# Designing a minibinder for an actinomycete (p)ppGpp synthetase/hydrolase

The target is the bifunctional (p)ppGpp synthetase/guanosine-3',5'-bis(diphosphate) 3'-pyrophosphohydrolase from Actinomycetes, or possibly one domain of it.

Target sequence: MISLAKRAEALARSAHADQVDKAGLPYVDHPARVAARVRISLPGDGPAEAVAWLHDVVEDTSVTLDDLADEFGSLVAAGVEAITRRPGEDQDRYYRRVTANRLASVVKAADLEDNTDPARLAKLDPSVRARLEAKYAHARNVLAGMAE

Starting binder: SEELQKYLEQIFDITNYFEFEKGYNVSDDFDKKLQRQNVDLDDILEYLEKLKDAITKVAAENPEDKELQEKAEQAKELYKAFKKYVAEEKAAQ

Predicted starting complex, target first:
Amino acid sequence: MISLAKRAEALARSAHADQVDKAGLPYVDHPARVAARVRISLPGDGPAEAVAWLHDVVEDTSVTLDDLADEFGSLVAAGVEAITRRPGEDQDRYYRRVTANRLASVVKAADLEDNTDPARLAKLDPSVRARLEAKYAHARNVLAGMAE
Amino acid sequence: SEELQKYLEQIFDITNYFEFEKGYNVSDDFDKKLQRQNVDLDDILEYLEKLKDAITKVAAENPEDKELQEKAEQAKELYKAFKKYVAEEKAAQ
């Protein structure tokens, strides 16, 4: 259980090793914060924490869903698959897929909390900040409506 | 700059309409770039082209939706104007 989350952390740190954010800080700090939020909300849930660490690796690196299934099993791979957007996919279909998967739902909520951190948003161009705030507020409303 | 901010506001007005009222996504990578990377004029132009193409396609599929037709035309005109703006900014460097 703790071994699963630690292996996911190791893969995420390796896969994101050369990536930086706008401030020049390690990009992997984002999945680390998301994983920390999941540890607080679901203590001891190794699969959920693993998905949190891995939720951007398919989108942002050469890591594939098959790689994740081989290393972490189908449950973790399905969680990452569910949270990964598909090209051209409408938002309703995406959020239905996310809410149908327990791990993806929990991780998506944590991801949205991290993306809306006021301190990080305050450093953006006002138009960019307004756009992202509107997008994430909408995403929260859609997810909340579907979880009912 | 003030002129760039006005372009961004117009681009995002159309983006928000297309995503929130019509339920489509234009590009997953651009939002990530906006939040996590420095975004240059070429990145914005590329996104606006994708937005223009996507909303134009949906508008063609829904010819009786007048607001959608208007937004698609706005996206086309905005793309032409912003493309010229980008070219002028590069020439001034």

All structures and binding changes here are computed predictions, not measurements.

## Q5R + G23L

Which way does Q5R + G23L shift affinity for the target?

Sharply downward from the starting design, the model predicts. Binder Gln5 only grazes target Pro126 and Ser127, while Arg5 forms a salt bridge with target Asp125. In the binder's loop, however, Leu23 loses Gly23's backbone hydrogen bond to target Gln91. The loop may need glycine's flexibility, though either edit could be responsible.

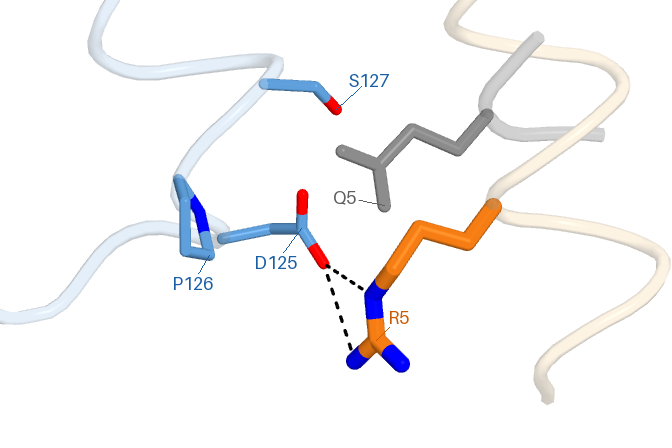
Q5R near target Asp125, Pro126 and Ser127, with the old side chain gray, the new one orange and target residues blue. These views use one predicted model apiece and draw its polar contacts as dashes; the text counts only contacts that most of the models share.

## N16D

True or false: N16D makes this a weaker binder.

True, it is predicted to be weaker. On the binder's first helix, Asn16's hydrogen bond to target Arg131 becomes a salt bridge. Binder Glu19 and Asp31 already pair with that arginine, so another acid may crowd it with negative charge.

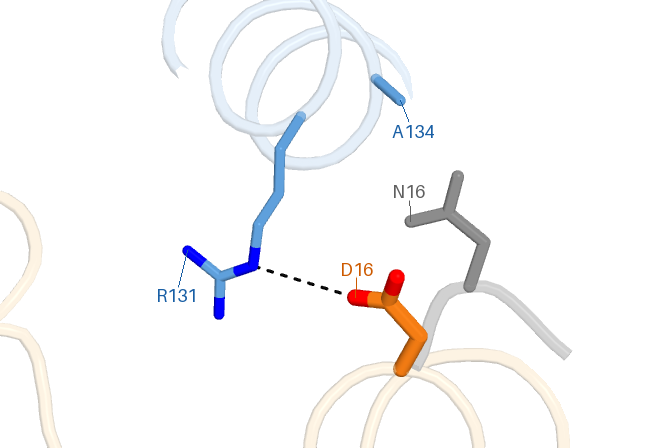
N16D with target Arg131 and Ala134.

## F12M + Q35M

Does F12M + Q35M strengthen, weaken or preserve binding?

It preserves it, by this estimate. Binder Phe12 lies against target Ser127, Val128 and Arg131; Met12 keeps only Arg131. Binder Met35 gives up Gln35's hydrogen bonds to target Asn115 and Tyr136, but still touches Leu132 and forms a backbone bond with Lys22. New contacts around target Gly88 to Gln91 may compensate. The starting design stays in place.

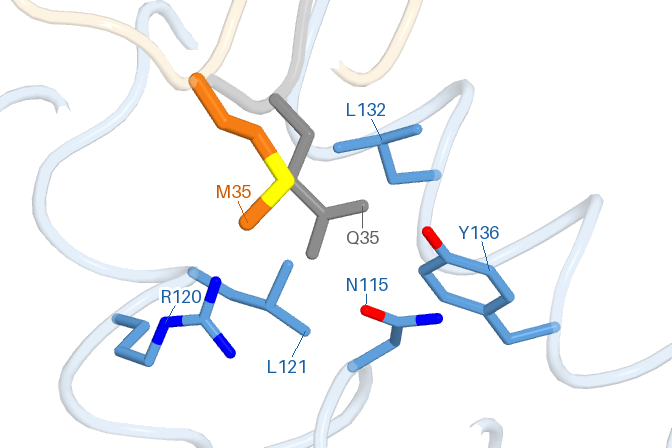
Q35M with target Asn115, Leu132 and Tyr136.

## Q5N + Q37Y

In which direction does Q5N + Q37Y move affinity?

Predicted affinity falls steeply, and the model cannot place the binder reliably. Binder Gln5 only skims target Pro126 and Ser127, and Gln37 only skims Lys22, so their contacts do not explain the loss.

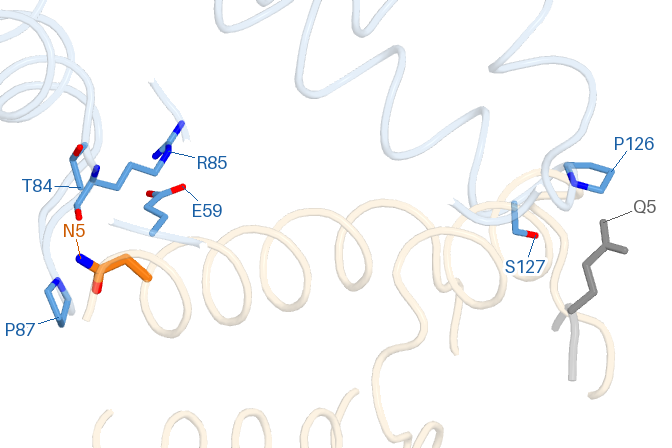
Q5N laid onto the earlier design's pose, with target Pro126 and Ser127 among the residues drawn.

## E19N + D28I

Is it true that E19N + D28I weakens binding?

Yes, greatly in the prediction, and the binder's position becomes uncertain. Binder Glu19 normally bonds to target Gln91 and Arg131, and Asp28 pairs with target Arg85. Removing both acids probably leaves these arginines short of partners.

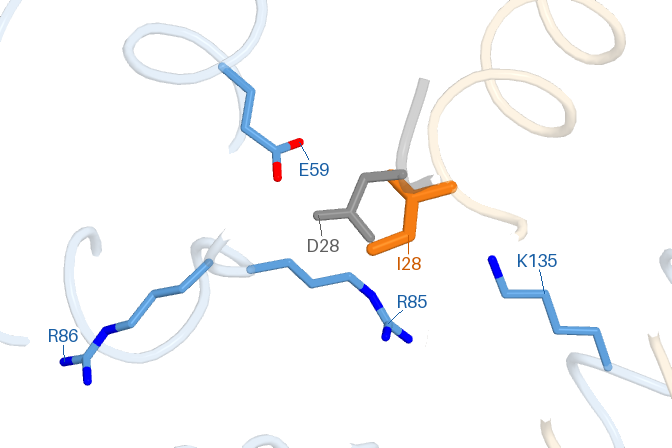
D28I laid onto the earlier design's pose, near target Glu59 and Arg85.

## F20Y

What is the best estimate for F20Y: stronger, weaker or unchanged binding?

Much weaker, by this estimate. Binder Tyr20 keeps Phe20's contacts with target Ala134, Lys135 and His138 and adds a hydrogen bond to the Lys135 backbone. Yet binder Leu8 and Phe12 lose touch with target Ser127, suggesting that making room for the hydroxyl displaces the first helix.

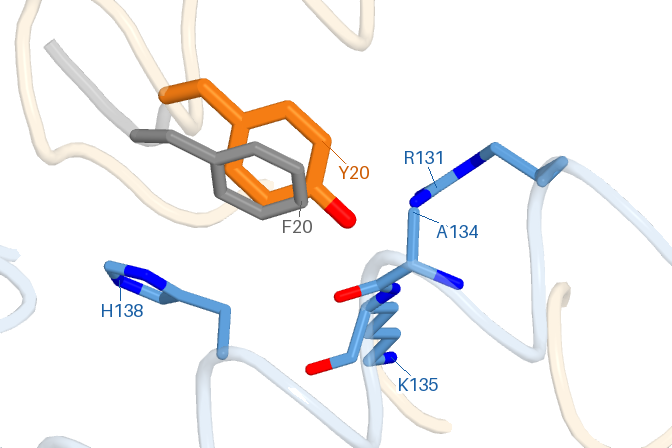
F20Y with target Ala134, Lys135 and His138.

## F12V + Q37Y

Which way does affinity go with F12V + Q37Y?

Far downward, the model predicts, with no dependable arrangement of the complex. Valine may be too short to cover target Ser127, Val128 and Arg131 as binder Phe12 does. But Tyr37, replacing a glutamine at the interface's edge, also appears in the earlier design that lost its pose, so it is equally suspect.

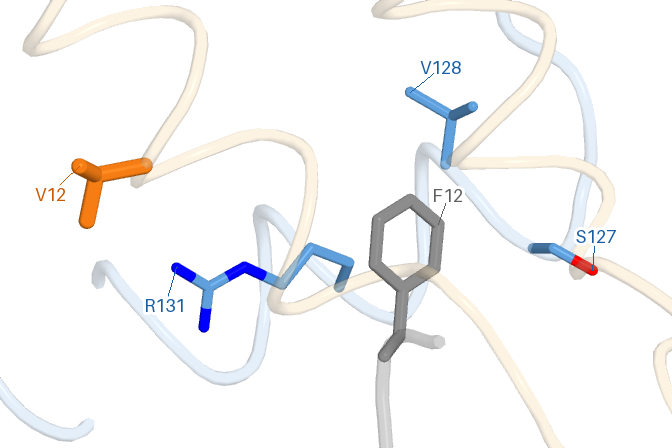
F12V laid onto the earlier design's pose, with target Ser127, Val128 and Arg131.

## F20N

True or false: F20N weakens binding.

True, and the predicted loss is large. Binder Asn20 makes no lasting contact where Phe20 rests against target Ala134, Lys135 and His138. Together with the tyrosine result, this suggests that the patch favors a large side chain without a polar tip.

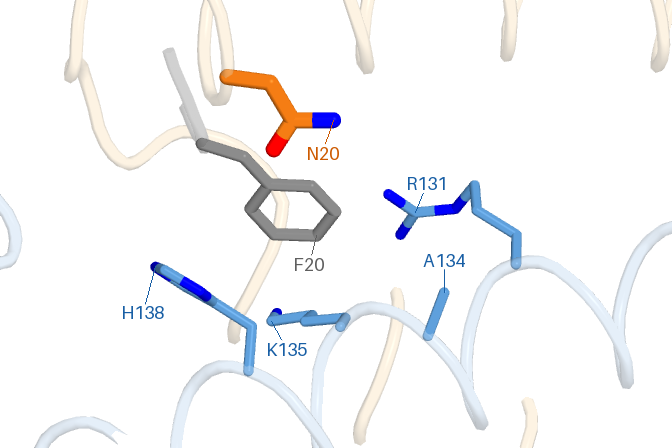
F20N with target Ala134, Lys135 and His138.

## F12D + K32R

Would F12D + K32R strengthen, weaken or preserve binding?

The model expects it to weaken binding. Binder Asp12 trades the ring's broad contact for a salt bridge with target Arg131, while binder Glu19 loses its own bridge to that arginine. Binder Arg32 keeps Lys32's bridges to target Asp56 and Asp60, drops Glu59 and gains a hydrogen bond to Tyr27. The edits' effects cannot be separated.

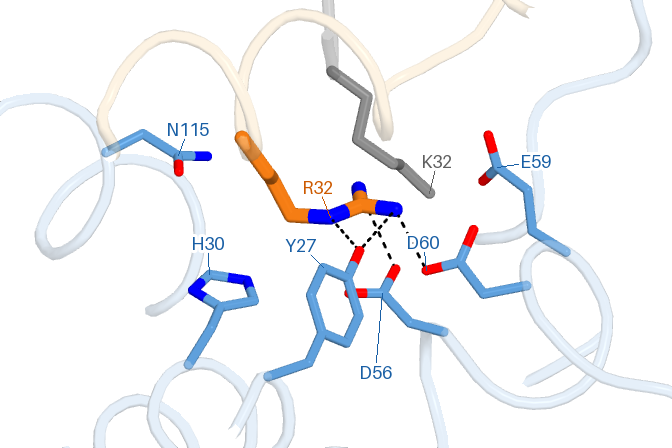
K32R with target Tyr27, Asp56, Glu59 and Asp60.

## D28W

In which direction does D28W shift affinity?

Neither; predicted affinity is about the same. Binder Asp28 pairs with target Arg85 but sits near the like-charged Glu59. Trp28 instead hydrogen-bonds to the Glu59 backbone, and the binder shifts so that its Glu19 takes over Arg85, perhaps balancing the loss. The edit is not kept.

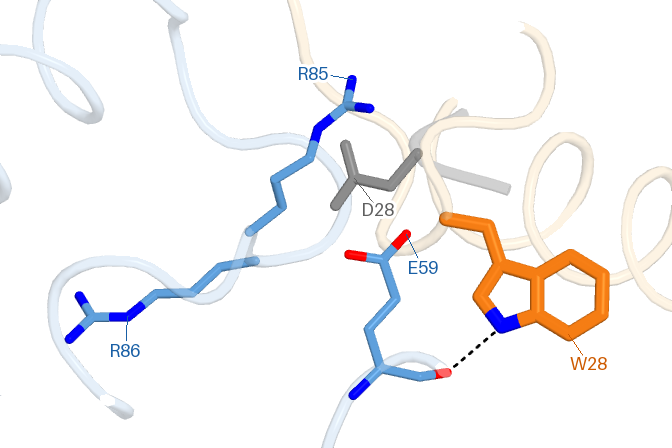
D28W with target Glu59, Arg85 and Arg86.

## E9Q + R36K

Is it true that E9Q + R36K makes a weaker binder?

No, predicted binding hardly moves. Binder residue 9 only brushes target Ser127 in either form. Binder Lys36 loses Arg36's hydrogen bond to target Tyr27 but still lies against it, so that bond seems dispensable. Neither edit is carried forward.

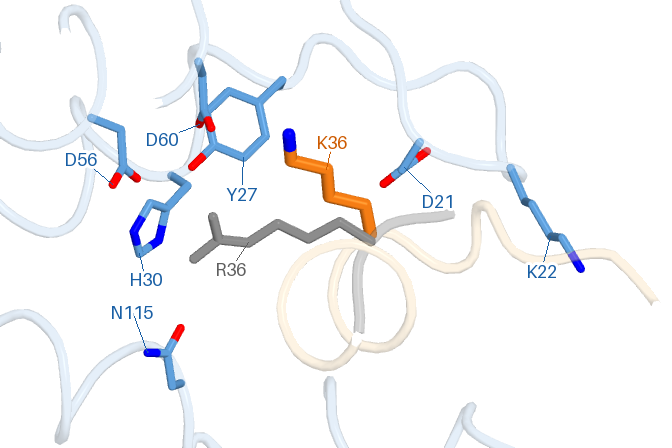
R36K with target Tyr27, His30 and Asp60.

## D31N + Q37I

Does D31N + Q37I leave binding stronger, weaker or the same?

Far weaker, by this estimate, and the model settles on no reliable pose. On the binder's second helix, Asp31 bridges target Arg131 and Lys135, a charge pairing that asparagine cannot supply. Isoleucine in place of the peripheral Gln37 may also contribute.

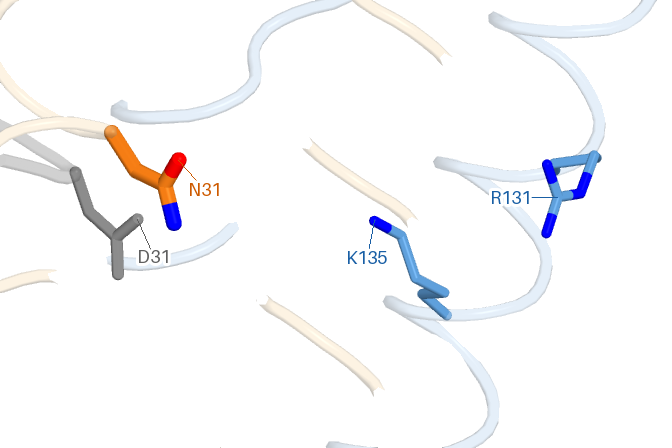
D31N with target Arg131 and Lys135.

## Q5E + Q37G

Which way does Q5E + Q37G shift affinity?

Upward; affinity is predicted to rise, and this becomes the best design so far. Where binder Gln5 made only a glancing contact, Glu5 hydrogen-bonds to the side chain and backbone of target Ser127, despite the nearby Asp125. Acids often suit the start of a helix, where Ser127 lies. Binder Gly37, like Gln37, scarcely meets target Lys22, but may ease the turn after the second helix. Either edit could supply the gain.

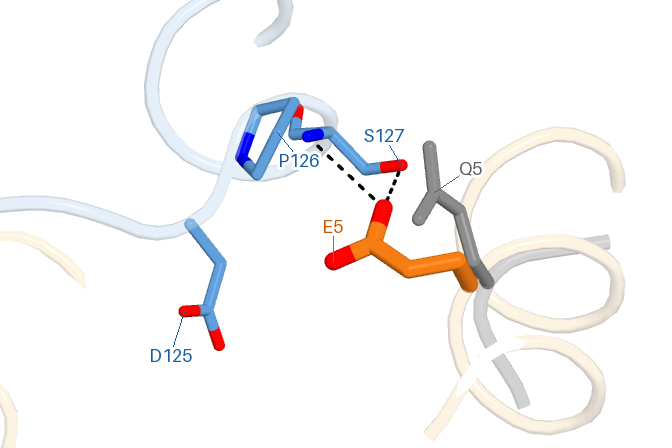
Q5E with target Asp125, Pro126 and Ser127.

## E5F + K32Y

True or false: E5F + K32Y weakens binding relative to the best design so far.

True, it is predicted to be much weaker. Binder Phe5 cannot make Glu5's hydrogen bonds to target Ser127. Binder Tyr32 finds no stable contact where Lys32 bridges target Asp56, Glu59 and Asp60. Both sites seem better suited to charged side chains.

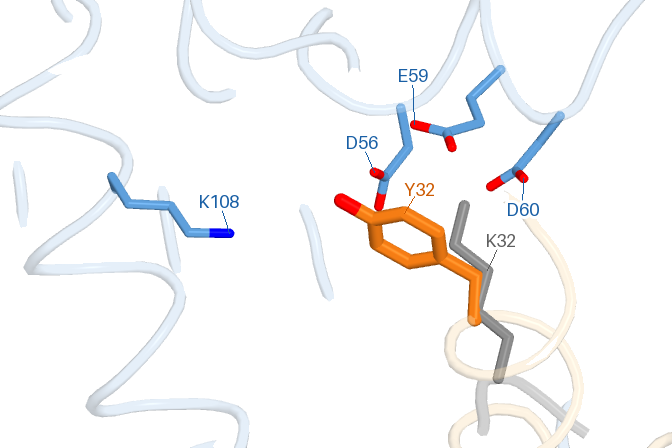
K32Y with target Asp56, Glu59 and Asp60.

## N25E + R36F

Is N25E + R36F likely to strengthen, weaken or preserve binding?

It strengthens it, by this estimate, and both edits join the best design so far. In the binder's loop, Asn25 hardly reaches target Arg85, whereas the longer, charged Glu25 forms a salt bridge with it. Binder Phe36 gives up Arg36's contacts with target Asp21, Lys22 and Asp60, but nestles against the rings of Tyr27 and His30. Both changes make chemical sense, though neither is tried alone.

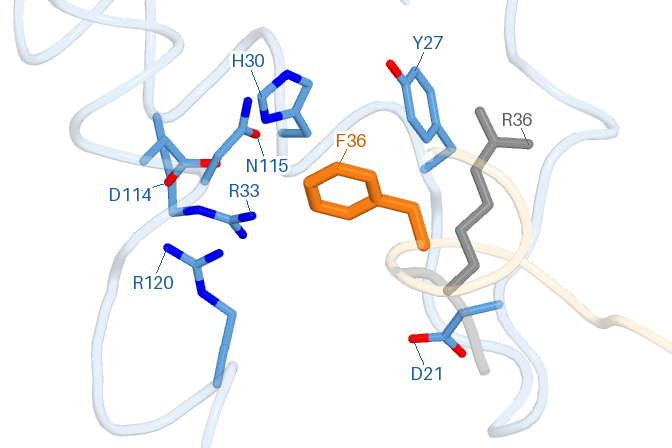
R36F with target Asp21, Tyr27 and His30.

## E5R

In which direction does E5R move affinity?

Downward, the model predicts, so Glu5 stays. Binder Arg5 turns a like-charge approach to target Asp125 into a salt bridge, but loses the hydrogen bonds to Ser127. Those bonds appear to matter more than matching the neighboring charge.

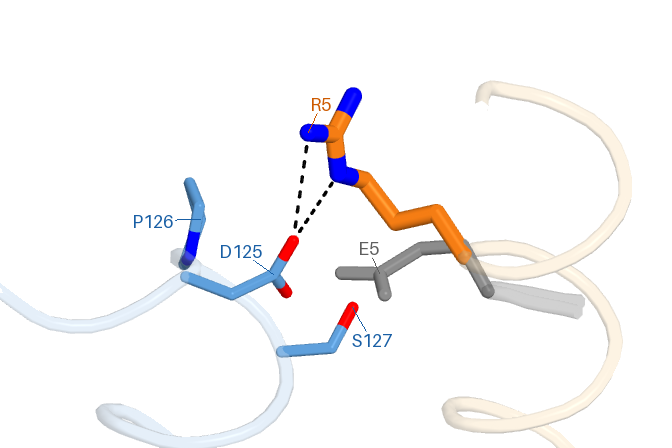
E5R with target Asp125, Pro126 and Ser127.

## Y47F

Is it true that Y47F weakens binding?

No, predicted binding strengthens, and the edit is kept. Residue 47, on the binder's third helix, makes no sustained target contact in either form, so direct contacts do not explain the gain. Binder Gln35 now lies against target Asn115, which may reflect a small adjustment within the binder.

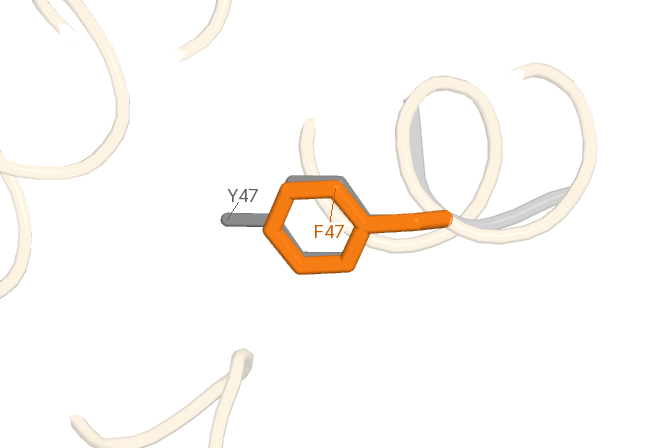
Y47F, with no target residue close enough to be drawn.

## What this target wants from a binder

The best design overall carries Q5E + N25E + R36F + Q37G + Y47F and is predicted to bind far better than the starting design, with a confidently modelled interface.

Final binder: SEELEKYLEQIFDITNYFEFEKGYEVSDDFDKKLQFGNVDLDDILEFLEKLKDAITKVAAENPEDKELQEKAEQAKELYKAFKKYVAEEKAAQ

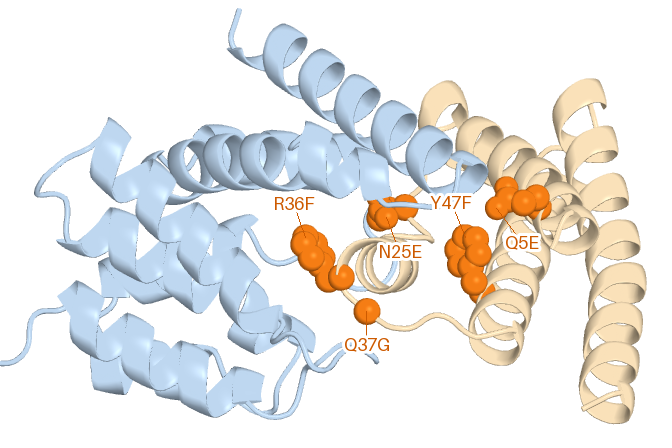
The final complex, with the target pale blue, the binder pale orange and side chains that differ from the start as orange spheres.

The predictions favor charge pairing across the center of the interface. Binder Glu19 and Asp31 meet target Arg131, Glu25 and Asp28 meet Arg85, and Asp28 and Asp31 also reach Lys135. Binder Lys32 faces the target's acidic cluster of Asp56, Glu59 and Asp60. Hydrogen bonds run from binder Glu5 to target Ser127, from Asn16 to Arg131, from the Gly23 backbone to Gln91, and from Gln35 to Asn115 and Tyr136.

They also favor phenylalanine at binder position 20, against target Ala134, Lys135 and His138, and at position 47, away from the interface. The evidence for Phe12, Phe36 and Gly37 comes only from paired edits. Positions 9, 12, 28, 35 and 36 each tolerate a substitution in at least one design.

The predictions argue against tyrosine or asparagine at binder position 20, aspartate at 16 and arginine at 5. Less certainly, they discourage leucine at 23, bulky residues at 37, and removing the charges at 19, 31 or 32. A new salt bridge or hydrogen bond does not by itself mean better predicted binding, especially when existing contacts are lost.